A binder for this site on a BRCT domain-containing protein from Lactobacillales faced a mixed chemical problem. Exposed methionine, proline and leucine side chains lay among lysines, arginines and acids, so it had to cover nonpolar surface without stranding charges away from water. All structures and changes in binding described here were computed, and none was measured.

Target sequence: MTEHVKDKKFVITGRLATFSREEAIELIKNKGAMIQPMVTPKTDYLVKGYFQLDLFNEDKKTRKLVLAEQLISKGYPIMIISEHSFLEMMK

Starting design, a 92-residue minibinder: SLAALAENRRRIANLKDALAFLKELIDEEIAKGKAENPDVKKIIKKYKALKAKVKKLQKEVAAARPDKATVDKLEKKLKNIEKGLSNVFGDD

Modelled complex:
């Protein structure tokens, strides 16, 4: 089942393995969805890519991810999704 | 085209929403007594510059003719503002 993403608001953080950020933005636009430059209470999805690991493979969080987690803890219906889940939504 | 100008207006509305939320975050840091923190000062400066750019661009889009050259110029300005806001905290 293909999810309907028209008018949904996406933020991308980290690196995507499959596509450049520009290609991901074009996918979002082609589905009638919208890319946002930062997380807000109105964000629907945060696409969590891979981060450059710090010393000894520790993942560190971007400010976009921290902000999304804070808003989720306040009850905003933001979903943090993997690149795989994002690509399945764009099919 | 007219569709491209409509999309530019949607992107401007999203930028305004994001800037309003950034203002709230800045106000929270100031309320904690962090107005003199160098990182907070940097973010305030970026916020003011981006807000001014969005305000000016909103007027340009509202007055724009839908020809390709005008639309392309406006889209370039939009992209630059969106990139600036995406990097306001200095990460990705």
């Amino acid at each position: 089942m293909t999810e309907h993403v028209k008018d949904k608001k996406f933020v991308i953080t980290g690196r995507l393995a499959t596509f450049s950020r520009e290609e991901a933005i074009e996918l979002i636009k082609n589905k009638g969805a919208m890319i946002q430059p930062m997380v807000t209470p109105k964000t629907d999805y945060l696409v969590k890519g891979y981060f450059q690991l710090d010393l000894f493979n520790e993942d560190k969080k971007t400010r976009k991810l921290v902000l999304a987690e804070q808003l989720i803890s306040k009850g905003y219906p933001i979903m943090i999704i993997s690149e795989h889940s994002f690509l399945e939504m764009m099919k | 085209s007219l569709a491209a100008l409509a999309e530019n207006r949607r992107r401007i509305a999203n930028l305004k929403d994001a800037l309003a939320f950034l203002k709230e975050l800045i106000d929270e840091e100031i309320a904690k007594g962090k107005a003199e923190n160098p990182d907070v000062k940097k973010i305030i400066k970026k916020y003011k510059a981006l807000k001014a750019k969005v305000k000016k661009l909103q007027k340009e889009v509202a007055a724009a003719r839908p020809d390709k050259a005008t639309v392309d110029k406006l889209e370039k300005k939009l992209k630059n503002i969106e990139k600036g806001l995406s990097n306001v905290f200095g990460d990705d």

The binder met the target through helix 1, helix 3 and its C-terminal tail. Each variant was made from, and compared with, the best design so far, called the incumbent.

## Variant 1: both contact helices

With R10A, N14F, E82Y and S86R, predicted affinity was far lower. A10 gave up the arginine's salt bridge to target D7 and its contact with M34, while R86 lost the serine's hydrogen bond to target K64. F14 spread over target Q36, P37, M38 and T40, and Y82 reached M38, but the whole binder shifted. No single edit could be blamed, and the starting design remained the incumbent.

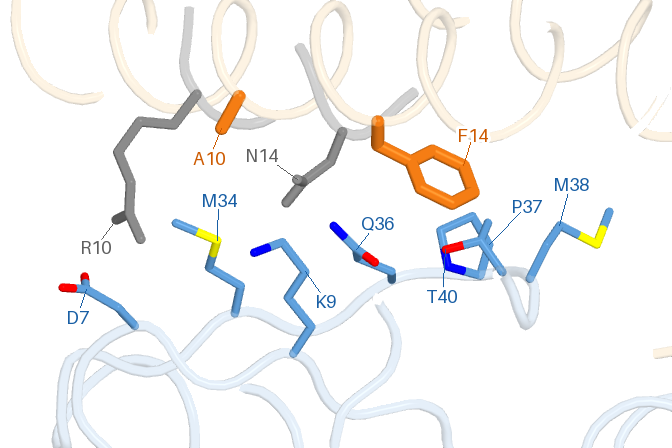
N14F and R10A near target D7, M34, P37 and M38, with old side chains in gray, new ones in orange and target residues in blue. Throughout, dashed lines are the polar contacts of just the one model drawn; the discussion ignores those that don't recur across predictions.

## Variant 2: positions 6, 11, 18 and 83

The modelled interface improved with A6R, R11M, A18S and K83R. M11 settled against target M34, which the arginine had only grazed, a reasonable pairing of flexible nonpolar chains. S18 touched target P37 as well as M38. R83 merely brushed target E22, and R6 found no lasting partner. The credit could not be divided, and all four edits were carried forward.

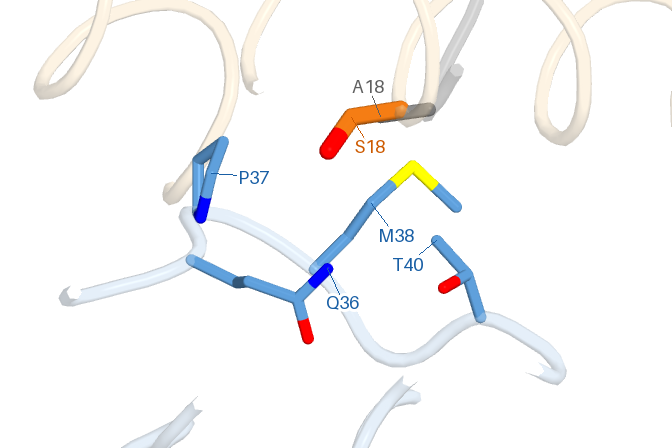
A18S beside target Q36, P37, M38 and T40.

## Variant 3: position 82

E82Y alone was expected to give a stronger binder. The helix 3 glutamate had rested on target P37. Tyrosine lay against target I25, I35, Q36 and P37 and hydrogen-bonded to the Q36 backbone. An aromatic ring probably suited this largely nonpolar patch better than a carboxylate, which is costly to remove from water. Variant 1 had contained the same edit, a reminder that a group's outcome does not judge each member. This design became the incumbent.

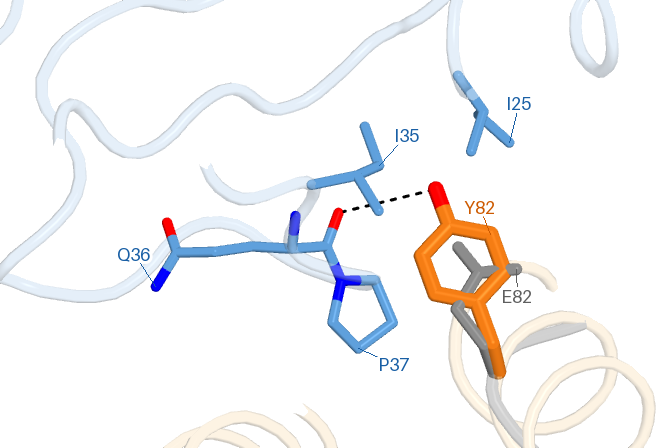
E82Y with target I25, I35, Q36 and P37.

## Variant 4: a binder loop

A35G left predicted affinity essentially unchanged. Neither residue in this loop made steady contact with the target. The hydrogen bond from binder Y82 to target Q36 disappeared at no evident cost, suggesting that the ring's packing mattered more than that bond. The edit was not kept.

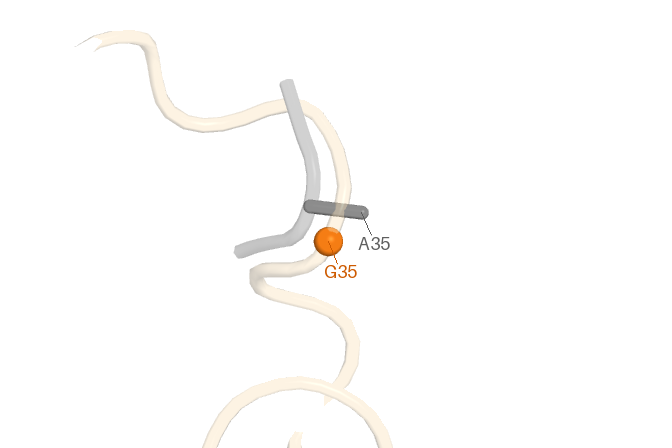
A35G, with no target residue near enough to be drawn.

## Variant 5: position 10

R10P made the modelled interface deteriorate sharply. The arginine had paired with target D7 and leaned on M34, whereas proline lost the charge pair and hardly reached M34. The salt bridge from binder E75 to target K29 also went. Proline lacks the backbone NH that a helix needs, so distortion of helix 1 may have added to the damage.

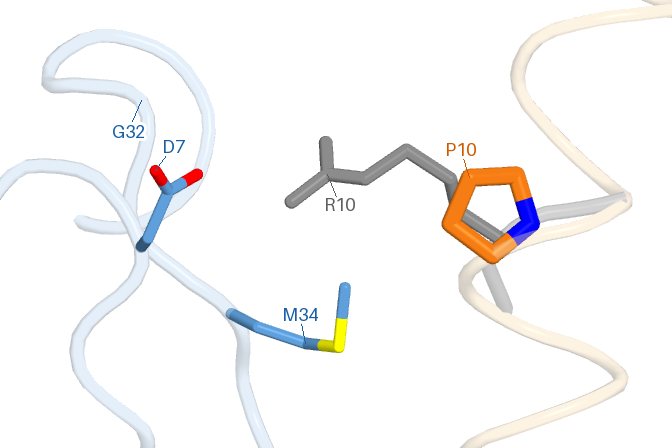
R10P near target D7, G32 and M34.

## Variant 6: position 11

Predicted affinity was about the same after M11E. Packing against target M34 and I35 was traded for a salt bridge to target K29, which in turn lost its pairing with binder E75. The lysine had in effect changed partners, and position 11 seemed to accept either chemistry. M11 stayed.

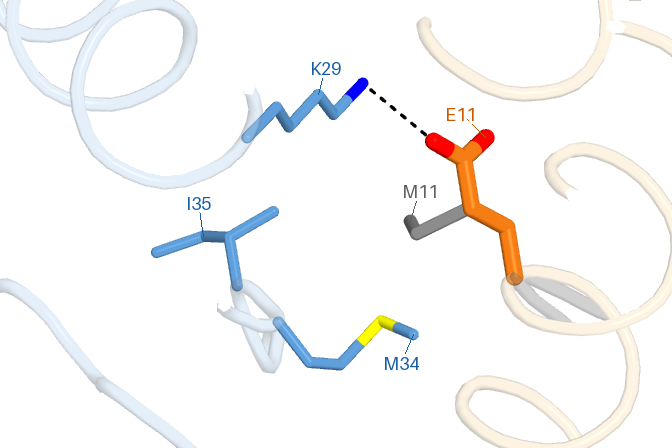
M11E among target K29, M34 and I35.

## Variant 7: helices and tail

N14S, L22E, S86Y and D92E together were expected to make a far weaker binder. No reliable bound arrangement emerged, so only the old contacts could guide interpretation. N14 had hydrogen-bonded to the target's I35 backbone, L22 had covered target M38, and S86 had bonded to target K64. D92 had joined hydrogen bonds at target T13 and G14 with salt bridges to R21 and K64. A charge beside methionine, a bulky ring replacing serine or an overlong acid could each have contributed.

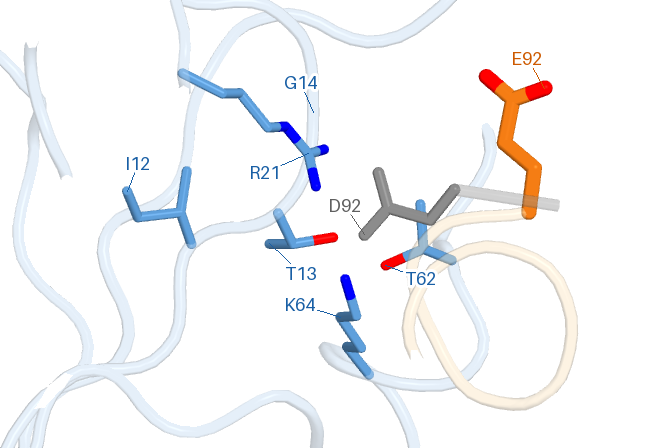
D92E near target T13, G14, R21 and K64, with the variant laid onto the incumbent's pose.

## Variant 8: position 18

S18L lowered predicted affinity greatly. Leucine touched target P37 and M38 just as serine had, but its helix 1 neighbours lost contacts: N14 with the target's I35 backbone, L15 with P37 and F21 with V39. The larger side chain probably propped the helix away from the surface. A nonpolar partner was no help if there was too little room.

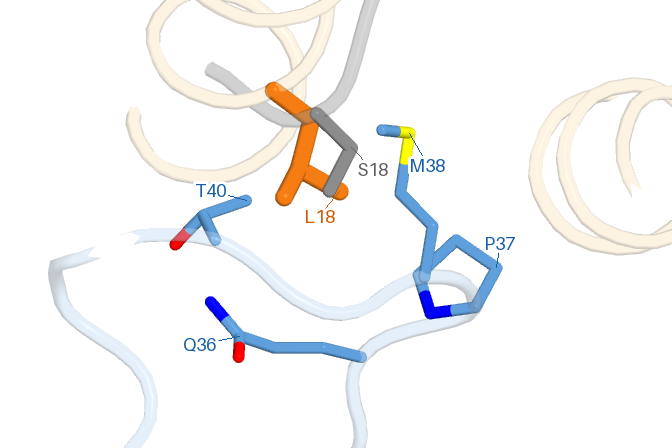
S18L beside target Q36, P37, M38 and T40.

## Variant 9: positions 11, 25, 82 and 92

A much weaker binder was predicted for M11N, L25F, Y82S and D92H, and it could not be placed with confidence. Serine removed the ring that had covered target I25 and P37, and histidine removed the negative charge facing target R21 and K64. The binder's M11 and L25, which had contacted target M34 and L67 respectively, changed too, leaving the cause unresolved.

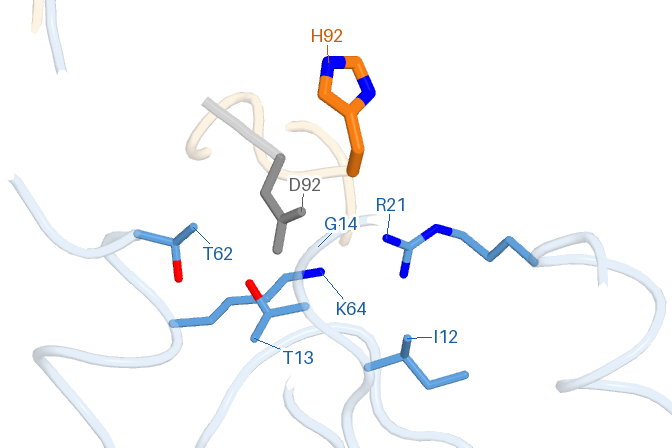
D92H near target T13, G14, R21 and K64.

## Variant 10: position 82 and the tail

The modelled interface deteriorated under Y82N, F89Y, D91A and D92Q. N82 only skimmed target P37, while Y89 preserved the contact with target R63. A91 lost the aspartate's hold on target T62 and the R63 backbone, and neutral Q92 kept only faint contact with target T13 and T62. Losing the ring and the tail's polar network plausibly explained the decline, although the binder still docked.

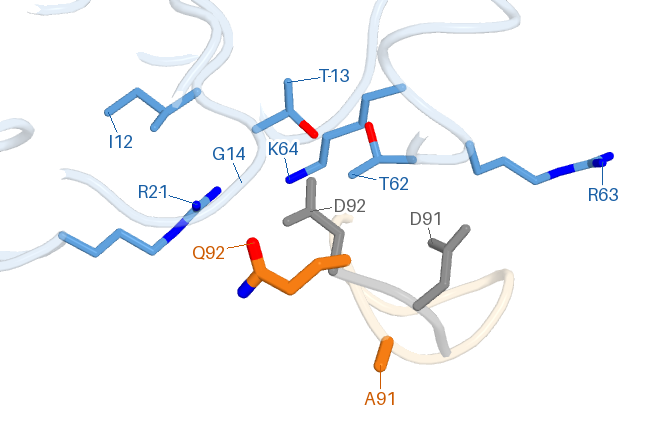
D92Q and D91A near target T13, R21, T62, R63 and K64.

## Variant 11: helix 1 and the tail

For R10E, L25M, D91S and D92L, predicted affinity fell steeply, with no dependable pose. E10 put an acid where arginine had paired with target D7, inviting repulsion. L92 offered hydrocarbon where aspartate had met target R21 and K64. These were plausible causes, but neither was separated from the edits at binder positions 25 and 91.

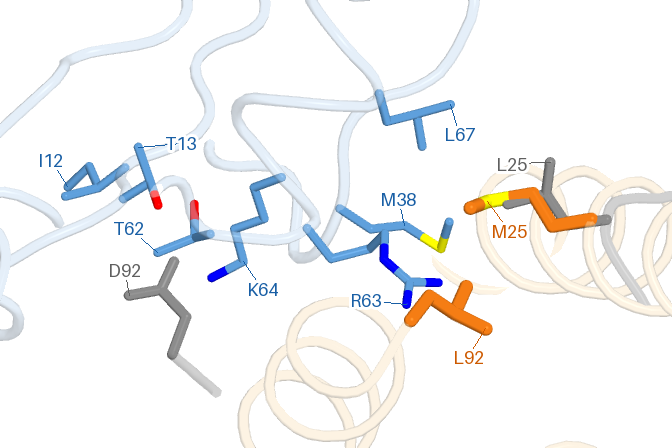
D92L and L25M near target T13, M38, K64 and L67, with the variant overlaid on the incumbent's pose.

## Variant 12: helix 2

V40T was expected to weaken binding severely. Neither valine nor threonine made steady contact with the target, yet the pose moved: binder R10 left target D7 and M34, and binder N14 turned from M34 to target K42. The added hydroxyl might have disturbed the binder's own packing, but the contacts did not explain the shift.

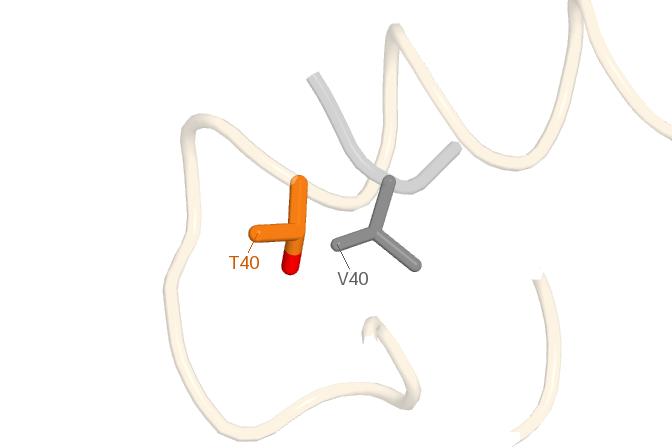
V40T, with the incumbent laid onto the new pose and no target residue close enough to show.

## Variant 13: positions 10, 11, 22 and 92

Combining R10E, M11Q, L22W and D92L gave far lower predicted affinity and no trustworthy placement. The two charge changes shared with variant 11 again removed the partners of target D7, R21 and K64. Q11 also made a contact with target M34 more polar in character, and W22 may have crowded target M38.

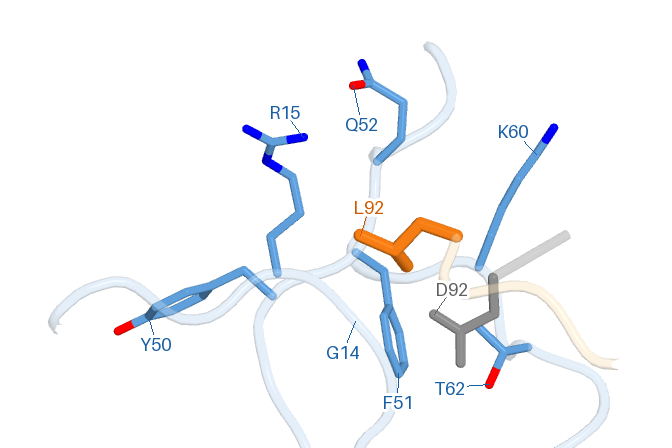
D92L near target G14, R15, Y50 and T62, with the variant superimposed on the incumbent's pose.

## Variant 14: position 22

L22F was expected to be a weaker binder. Phenylalanine still lay on target M38, but binder F21 moved from target V39 to M38, and the tail lost contacts with target T13 and the R63 backbone, though binder V88 picked up a bond to R63. The rigid ring seemed to disturb the fit without reaching any new partner.

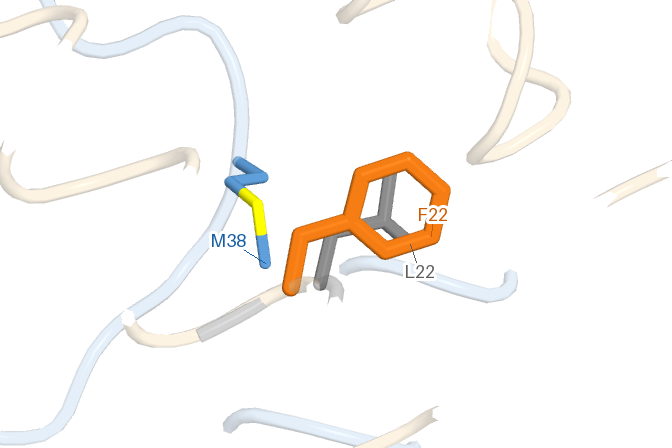
L22F against target M38.

## Variant 15: position 18 again

With S18N, predicted affinity was lower. Asparagine kept the contacts with target P37 and M38 and added a hydrogen bond to the M38 backbone, but binder R10 lost its salt bridge to target D7. As with leucine, extra bulk probably altered the seating of helix 1, and the new bond did not compensate.

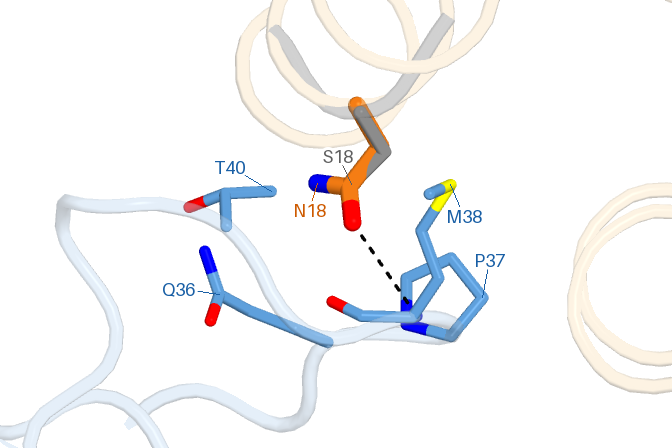
S18N beside target Q36, P37, M38 and T40.

## Variant 16: nonpolar contacts and a lysine

The modelled interface deteriorated drastically with F21L, L22F, K79F and L85Q, leaving no credible pose. The binder's F21 had spanned target V39, T40, P41, L67 and L71, a patch that leucine would probably cover less well. F79 could not replace the salt bridge to target E26, and Q85 put an amide where leucine had met target P37. L22F had already been unfavorable alone.

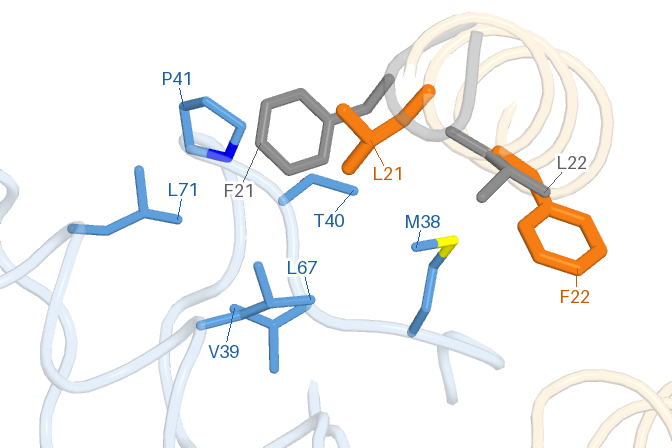
F21L and L22F near target M38, V39, P41, L67 and L71.

## What the predictions favored

The best design overall was variant 3, carrying A6R, R11M, A18S, E82Y and K83R, with higher predicted affinity than the start.

Final sequence: SLAALRENRRMIANLKDSLAFLKELIDEEIAKGKAENPDVKKIIKKYKALKAKVKKLQKEVAAARPDKATVDKLEKKLKNIYRGLSNVFGDD

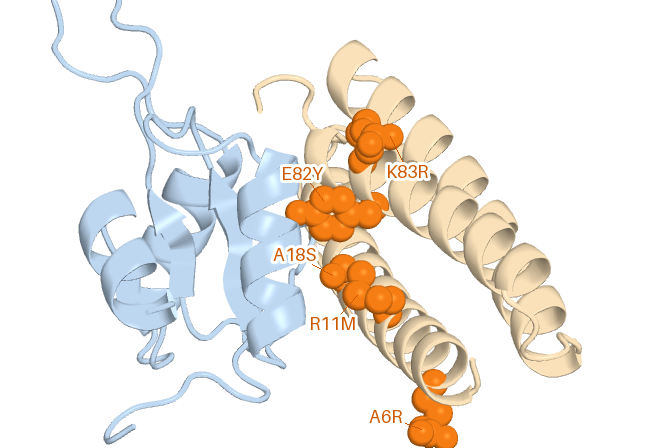
The final complex, with the target in pale blue, the binder in pale orange and side chains that differ from the start as orange spheres.

The predictions favored a close nonpolar fit around target M34 to P41. Single edits supported tyrosine at binder position 82, a small residue such as serine at 18, and leucine over phenylalanine at 22. Position 11 accepted methionine or glutamate. The binder's F21, L25 and L85 completed the nonpolar face, though they were never edited alone.

Around that face, the favored designs offered complementary charges: arginine at binder position 10 for target D7, lysine at 79 for E26, and aspartate at 92 for R21 and K64, with N14 and S86 supplying hydrogen bonds. Except for position 10, this evidence came only from grouped edits. The predictions argued against extra bulk at 18 or 22, proline at 10, stripping the tail's acids, and threonine at 40, even though that position lay outside the interface.